User: What is the target, and where does the antibody sit on it?

Model: It is a bacterial DUF1330 domain-containing protein. The site is mostly helical, combining a loop and helix near the N-terminus with a helical stretch much later in the chain. All structures and outcomes here are predictions, with no measured affinities behind them.

User: Here is the target: MAVDPQHTDVERFMREDPGGPVVILNLVRFKEGGRASYEAYASAVMPFIQKVGAQPLYAGDGSTALVADPGQTWDAVLLVRYPSRAAFLQMVADPEYQHIAHLRTEALQEAVLQATTPWATSPEP

And here is the starting antibody Fv: VH: EVQLVESGAEVKKPGSSVKVSCKASGDSFRLYIISWVRQAPGQGLEWMGGILPLLDKTNYAQKFQGRVTITADESTSTAYMELSSLRSEDTAVYYCARLLEQEPFSIDDDDAKDVWGQGTTVTVSS VL: QSALTQPASVSGSLGQSVTISCTGSSSDNGGYVRFSWYQQHPGKAPNLMIYDTNRQSGVSNRFSGSKSGNTASLTISGLQAEDEADYYCSSLASSGNLVFGGGTKLTVL

Folding the sequences together gives this model.
Amino acid sequence: MAVDPQHTDVERFMREDPGGPVVILNLVRFKEGGRASYEAYASAVMPFIQKVGAQPLYAGDGSTALVADPGQTWDAVLLVRYPSRAAFLQMVADPEYQHIAHLRTEALQEAVLQATTPWATSPEP
Amino acid sequence: EVQLVESGAEVKKPGSSVKVSCKASGDSFRLYIISWVRQAPGQGLEWMGGILPLLDKTNYAQKFQGRVTITADESTSTAYMELSSLRSEDTAVYYCARLLEQEPFSIDDDDAKDVWGQGTTVTVSS
Amino acid sequence: QSALTQPASVSGSLGQSVTISCTGSSSDNGGYVRFSWYQQHPGKAPNLMIYDTNRQSGVSNRFSGSKSGNTASLTISGLQAEDEADYYCSSLASSGNLVFGGGTKLTVL
Repeated sequence: MAVDPQHTDVERFMREDPGGPVVILNLVRFKEGGRASYEAYASAVMPFIQKVGAQPLYAGDGSTALVADPGQTWDAVLLVRYPSRAAFLQMVADPEYQHIAHLRTEALQEAVLQATTPWATSPEP
Repeated sequence: EVQLVESGAEVKKPGSSVKVSCKASGDSFRLYIISWVRQAPGQGLEWMGGILPLLDKTNYAQKFQGRVTITADESTSTAYMELSSLRSEDTAVYYCARLLEQEPFSIDDDDAKDVWGQGTTVTVSS
Repeated sequence: QSALTQPASVSGSLGQSVTISCTGSSSDNGGYVRFSWYQQHPGKAPNLMIYDTNRQSGVSNRFSGSKSGNTASLTISGLQAEDEADYYCSSLASSGNLVFGGGTKLTVL
């Protein structure tokens, strides 16, 4: 299972860019013993998030899945707003980020990174 | 299938400049880092610099900082490397390459590979 | 001067195994995450053989790569005459610069 952005998906992500800010949903499931590596990543990534002007909106542990098929439960759920899709890619392509990215890759059994568009009634700006 | 085709061989005088082009075939030119690697006769490989066209982001090896300029033109899928103030020790084969090791994004496992241009021989002589 | 150190040459007899090492500077502790290996025959562009520890498509299973700490190793088993070439390691520095080792000439005896 891919846990890192794939080239073909990045191409589509940019091709479909409507412009403006994007909120990216992160759903993660840890490998056995992977929580410690993910926590190290989460700490190390903060300067890179700040550098591109991104804002964490939510982070929490997955809890009871009220409606889910097998394999649709997650250990953590995060929402991060980036000022643009290009800003997200700028963070990923940063060579300094690349040197800590393995902490995330090694931590995860499965992941979803999905761009979202807020509904008109969504809170905040 | 991605291919990189470089411009032809050049003979230059010391003190002049050379600009080598590298035309990429295939899609998504702007998402790949294009690097320039040179090799003087009988010597090892030297990475000179690279560009990510999407972000117009360049990196240069310290040895070439101030003498090398790497640019990209997305409309023609072409990268350029210009080396100024040429000296006889700049005589080398200059490769453009898409190096898997530099790619920040995953590529399909079956198709993940380097792509190298054919090399451009630049001879600097008085 | 390369931040990645390789022996200048190695040799082995037909059918034997050889290992080529590639060590990052000790001052760069943890600065190199992935290593690649290239084979180059005279007059040809370098050919990527190993990306990280993964053998590239079309590369013989006689070639294998490994990593331990700041040192990568290329092992070639069952040496054949065609394996005589120059071998380079490379790695991405945190600066975004790609670094090549100085190269190792393999002689098959």

How are residues named?

Model: H: and L: mark the binder's heavy and light chains, each numbered sequentially. Target residues have no prefix, so H7 is a target histidine.

User: Take H:L31K+L:R34L+L:A93L+L:S94H. In CDR-H1, H:L31 rests against H7 and E11. In CDR-L3, L:S94 hydrogen-bonds to H99 and L:A93 grazes it, while L:R34 in CDR-L1 has no stable partner. Would these mutations hurt binding?

Model: Yes, they're predicted to hurt, so the start remains our reference, the best design so far. The antibody docks differently: H:K31 forms a salt bridge with E124 but sits near positive R81, L:L34 meets K51, and L:H94 meets F48 and E96. No single mutation can be blamed.

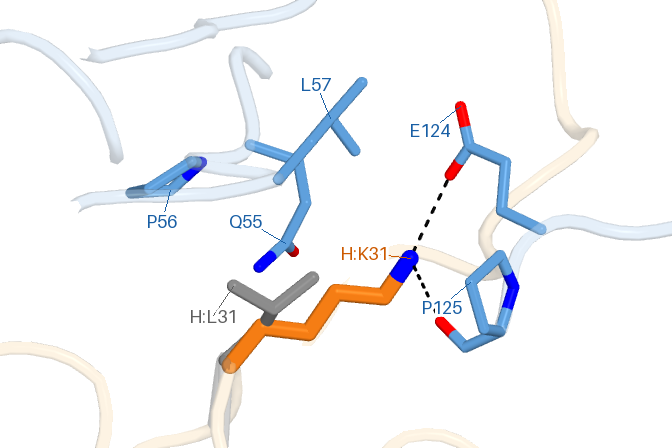
H:L31K near Q55, L57, E124 and P125, with the old binder overlaid on the new pose (old side chain gray, new orange, target residues blue). Only one of the repeated predictions is pictured each time, with dashes for its possible hydrogen bonds; the text goes by what most predictions agree on, which may be fewer bonds.

User: H:L52 in CDR-H2 brushes A93, and H:E103 in CDR-H3 brushes H7 and Q98. Evaluate H:L52I+H:E103D: better, worse or equivalent?

Model: A far worse binder, by prediction. No reliable pose emerges, so contacts cannot explain why two conservative mutations cost so much.

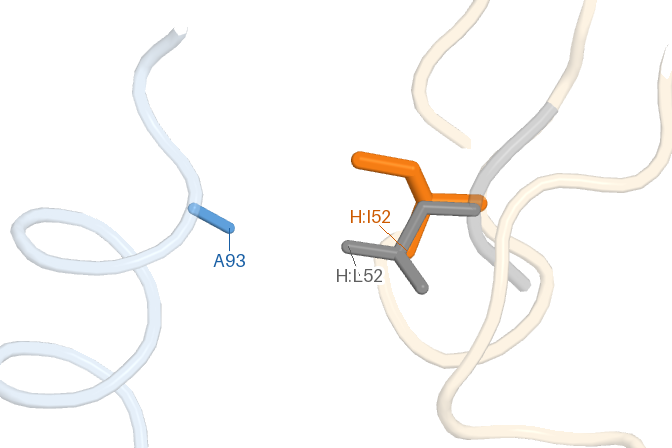
H:L52I beside A93, with the candidate overlaid on the earlier pose.

User: H:Y32 in CDR-H1 lies against H7. Does H:Y32I show enhanced affinity over the reference?

Model: Yes, predicted affinity is enhanced, and this becomes the reference. Isoleucine only skims H7, and H:F105 also loses its packing there. These losses don't explain the gain.

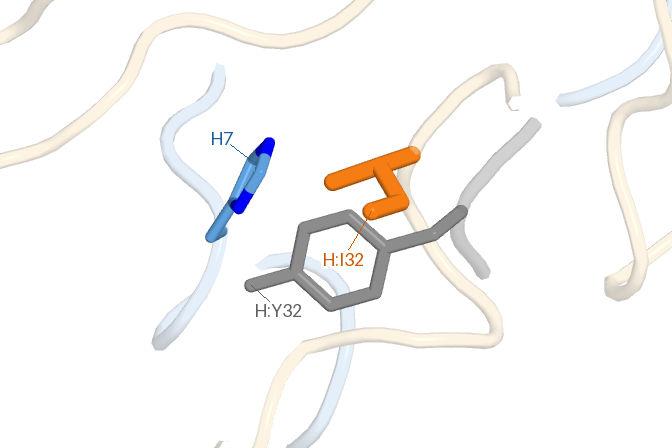
H:Y32I beside H7.

User: H:A112 in CDR-H3 has no lasting contact, and L:L92 in CDR-L3 grazes Q98 and H99. True or false: H:A112E+L:L92S changes binding very little.

Model: False; modelled binding improves, and both mutations carry forward. Neither new residue holds the target, but H:S28 now meets H7, while H:R30 and H:L31 reach M14. The benefit may be indirect, through a shift in how CDR-H1 sits.

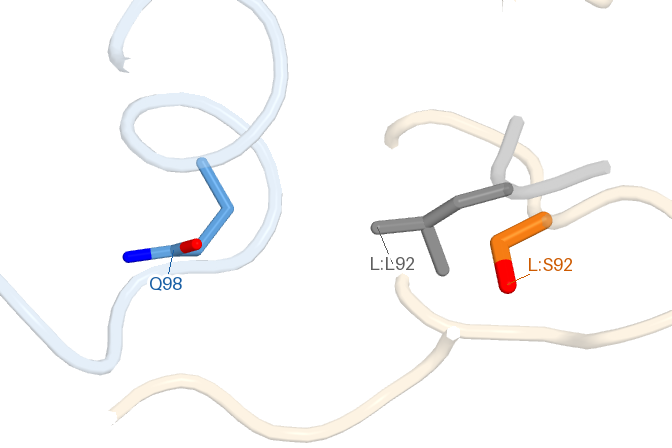
L:L92S with Q98.

User: Would H:L52P hurt how the binder sticks, given leucine's faint contact with A93?

Model: Yes, it's expected to hurt. Proline loses that contact. H:L55 picks up A93 and L:G30 bonds to H99, but L:S94 loses its backbone bond with E96 and its packing on H99. Proline may reshape CDR-H2 enough to disturb the fit farther away.

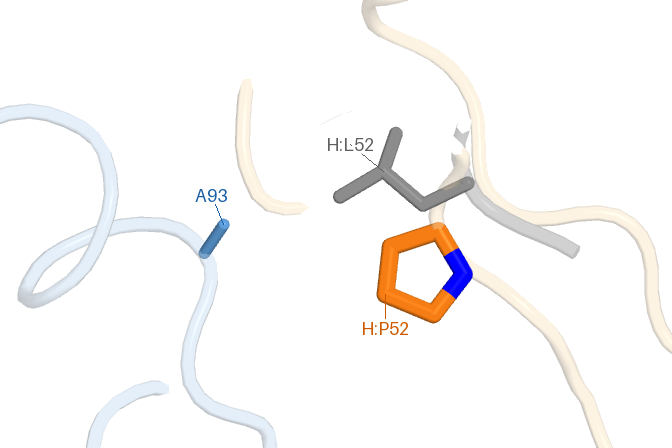
H:L52P with A93.

User: H:S28 touches H7, while H:S106 in CDR-H3 bonds to the backbones of P5 and H7 and leans on Q6. H:Q102 and L:A93 lack steady partners. Is H:S28T+H:Q102L+H:S106P+L:A93D better, worse or equivalent?

Model: Worse, as computed. H:T28 still touches H7, H:L102 stays free, and L:D93 grazes P95. H:P106 keeps the H7 bond but lets go of P5 and Q6, and CDR-H1 loses M14. Proline lacks serine's hydroxyl and backbone NH, which plausibly contributes, though its effect isn't isolated.

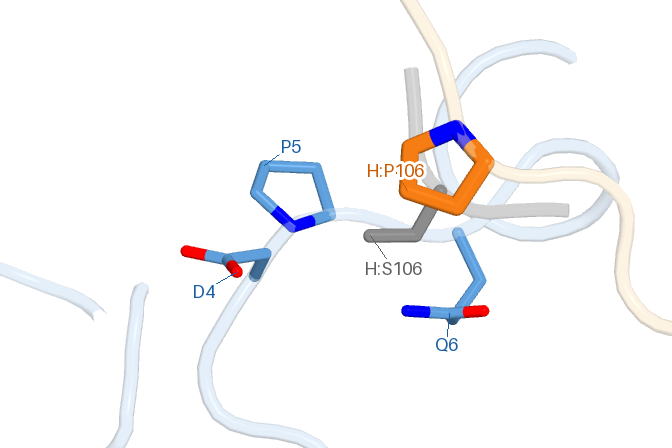
H:S106P with D4, P5 and Q6.

User: H:L31 now nestles among H7, V10, E11 and M14, and H:I32 skims H7. Does H:L31K+H:I32Y enhance affinity?

Model: No, predicted affinity is greatly diminished. Both new residues lie against H7, and lysine forms a salt bridge with E11, but it gives up V10 and M14. An exposed charge pair may not repay the cost of putting lysine beside that nonpolar patch. The candidate also undoes the earlier gain at H:32.

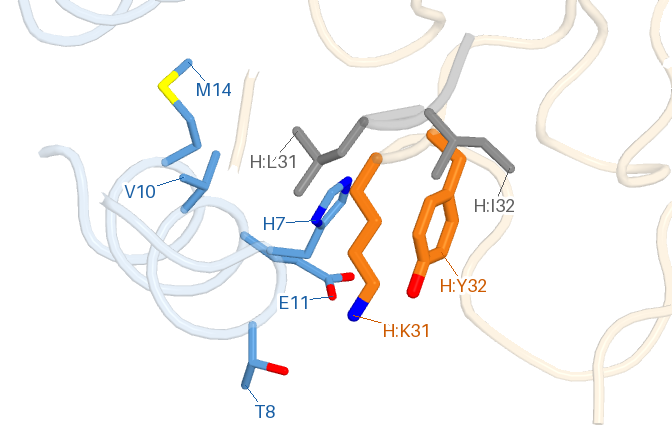
H:L31K+H:I32Y with H7, V10, E11 and M14.

User: H:L31 has those same partners, and H:P53 in CDR-H2 has none. True or false: H:L31K+H:P53A changes binding very little.

Model: False; computed binding deteriorates sharply, and no dependable pose remains. Every candidate containing H:K31 has lost, which casts suspicion on lysine, although it never appears alone.

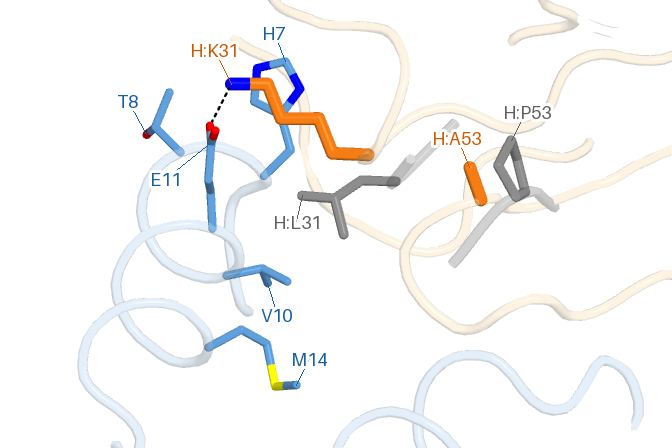
H:L31K+H:P53A with H7, V10, E11 and M14.

User: H:L54 in CDR-H2 presses on M14 and L89, and L:G31 in CDR-L1 brushes H99. Would H:L54K+L:G31S hurt?

Model: Yes, it's predicted to hurt. Lysine keeps L89 but loses M14, as does H:R30, while L:S31 still only brushes H99. Methionine and leucine probably suit a hydrophobic neighbour better than a charged one.

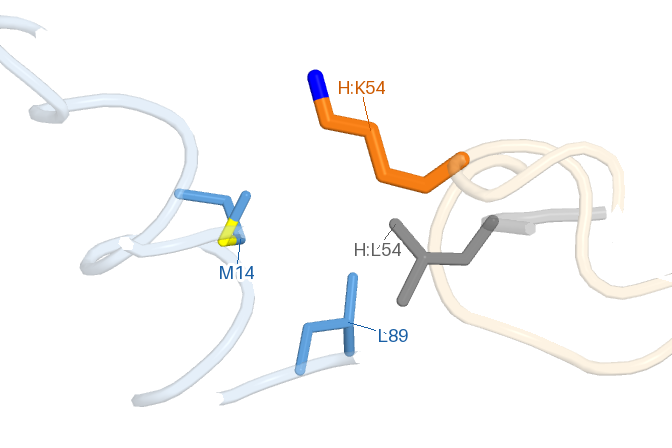
H:L54K with M14 and L89.

User: L:R34 lightly touches Q98 and H102, and L:G96 in CDR-L3 just reaches P95. Evaluate L:R34S+L:G96F: better, worse or equivalent?

Model: Far worse in the prediction, with no trustworthy pose to interpret. Phenylalanine might crowd the space near P95, or arginine might support the loops, but both are guesses.

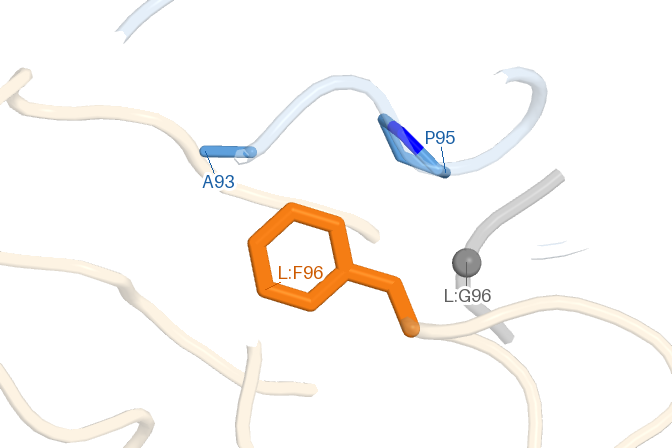
L:G96F with A93 and P95.

User: These contacts are all faint: H:I32 with H7, H:E103 with H7 and Q98, H:I107 in CDR-H3 with Q6 and H7, and L:V33 in CDR-L1 with H99. Does H:I32Y+H:E103D+H:I107P+L:V33L show enhanced affinity?

Model: Yes, modelled affinity is enhanced, making this the reference. H:Y32 and H:F105 pack against H7, H:D103 hydrogen-bonds to it, and the H:P107 backbone bonds to Q6. The longer L:L33 settles against H99 and H102. These gains apparently outweigh CDR-H1 losing V10 and M14, but the credit belongs to the set. Both H:Y32 and H:D103 appear in earlier losing candidates, so context may matter.

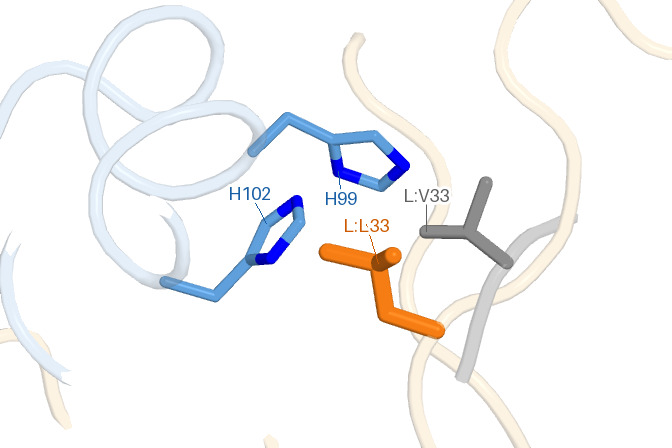
L:V33L with H99 and H102.

User: H:S28 now grazes E11, and H:E112 grazes H7. True or false: H:S28D+H:E112A changes binding very little.

Model: False; predicted binding deteriorates. H:D28 sits against E11, where the negative charges probably repel. H:A112 makes no stable contact, and H:P104 loses its packing on Q98. Reversing part of an earlier winning pair may also contribute.

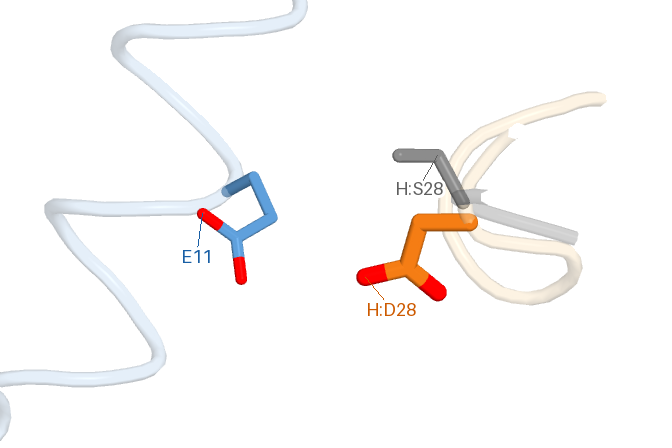
H:S28D beside E11.

User: H:L31 contacts H7 and E11, and H:F105 in CDR-H3 fits among H7, V10, L89 and V92. Would H:L31S+H:F105M hurt?

Model: No, the prediction shows no real effect, and the reference stays. Serine hydrogen-bonds to H7 and E11, while methionine keeps H7 and V10 but loses L89 and V92. The new polar bonds may offset the lost packing.

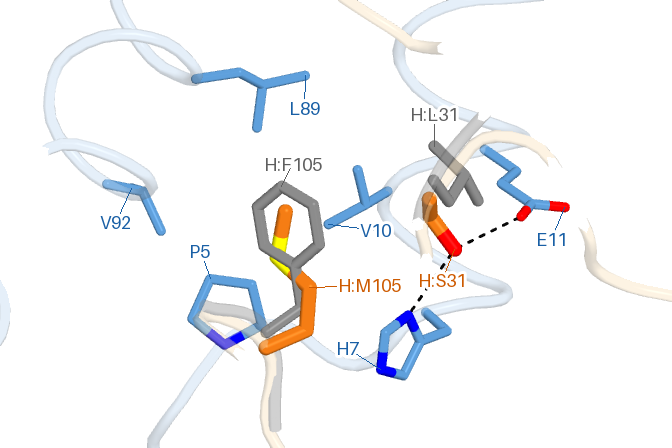
H:L31S+H:F105M with H7, V10, E11, L89 and V92.

User: H:P53 still has no steady target partner. Is H:P53A alone better, worse or equivalent?

Model: About equivalent, as computed, so proline stays. Alanine makes no lasting contact either. This points further to lysine as the problem in H:L31K+H:P53A, although the reference has since changed.

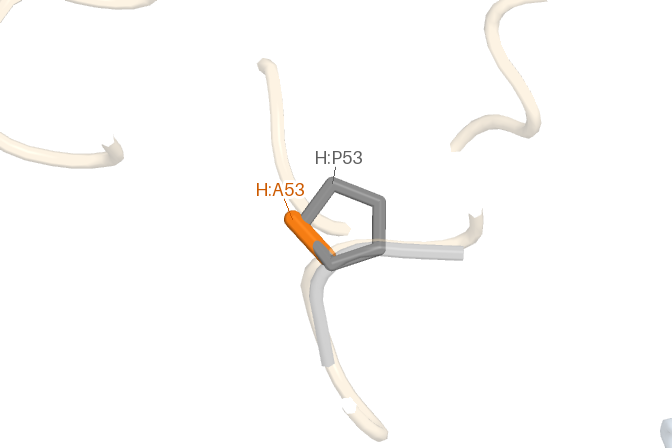
H:P53A, with no target residue close enough to draw.

User: Which design is best overall?

Model: The one carrying H:E103D+H:I107P+H:A112E+L:V33L+L:L92S, with H:Y32 restored. It is predicted to bind far better than the start, with a confidently modelled interface.

Its sequence is: VH: EVQLVESGAEVKKPGSSVKVSCKASGDSFRLYIISWVRQAPGQGLEWMGGILPLLDKTNYAQKFQGRVTITADESTSTAYMELSSLRSEDTAVYYCARLLEQDPFSPDDDDEKDVWGQGTTVTVSS VL: QSALTQPASVSGSLGQSVTISCTGSSSDNGGYLRFSWYQQHPGKAPNLMIYDTNRQSGVSNRFSGSKSGNTASLTISGLQAEDEADYYCSSSASSGNLVFGGGTKLTVL

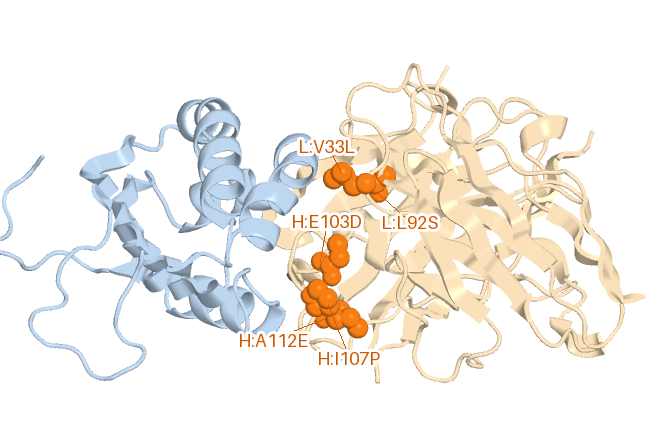
The final complex, with the target pale blue, the binder pale orange and side chains that differ from the start as orange spheres.

User: What does this target want from a binder?

Model: The predictions favor surrounding H7, here with the ring of H:Y32, a hydrogen bond from H:D103 and the hydrophobic H:F105, which also reaches V10, L89 and V92. Nearby, H:S106 and H:P107 offer backbone bonds to P5 through H7, H:D108 bonds to T8, and H:P104 lies against A93 and Q98.

Around that core, they favor leucines at H:54 against M14 and at L:33 against H99 and H102, with L:S94 bonding to the E96 backbone. There is some latitude: H:I32 wins in an earlier setting, and H:S31 is tolerated together with H:M105.

They disfavor proline at H:52 and, on evidence from combined mutations, lysine at H:31 or H:54, an acid at H:28 beside E11, proline at H:106 and possibly bulk at L:96.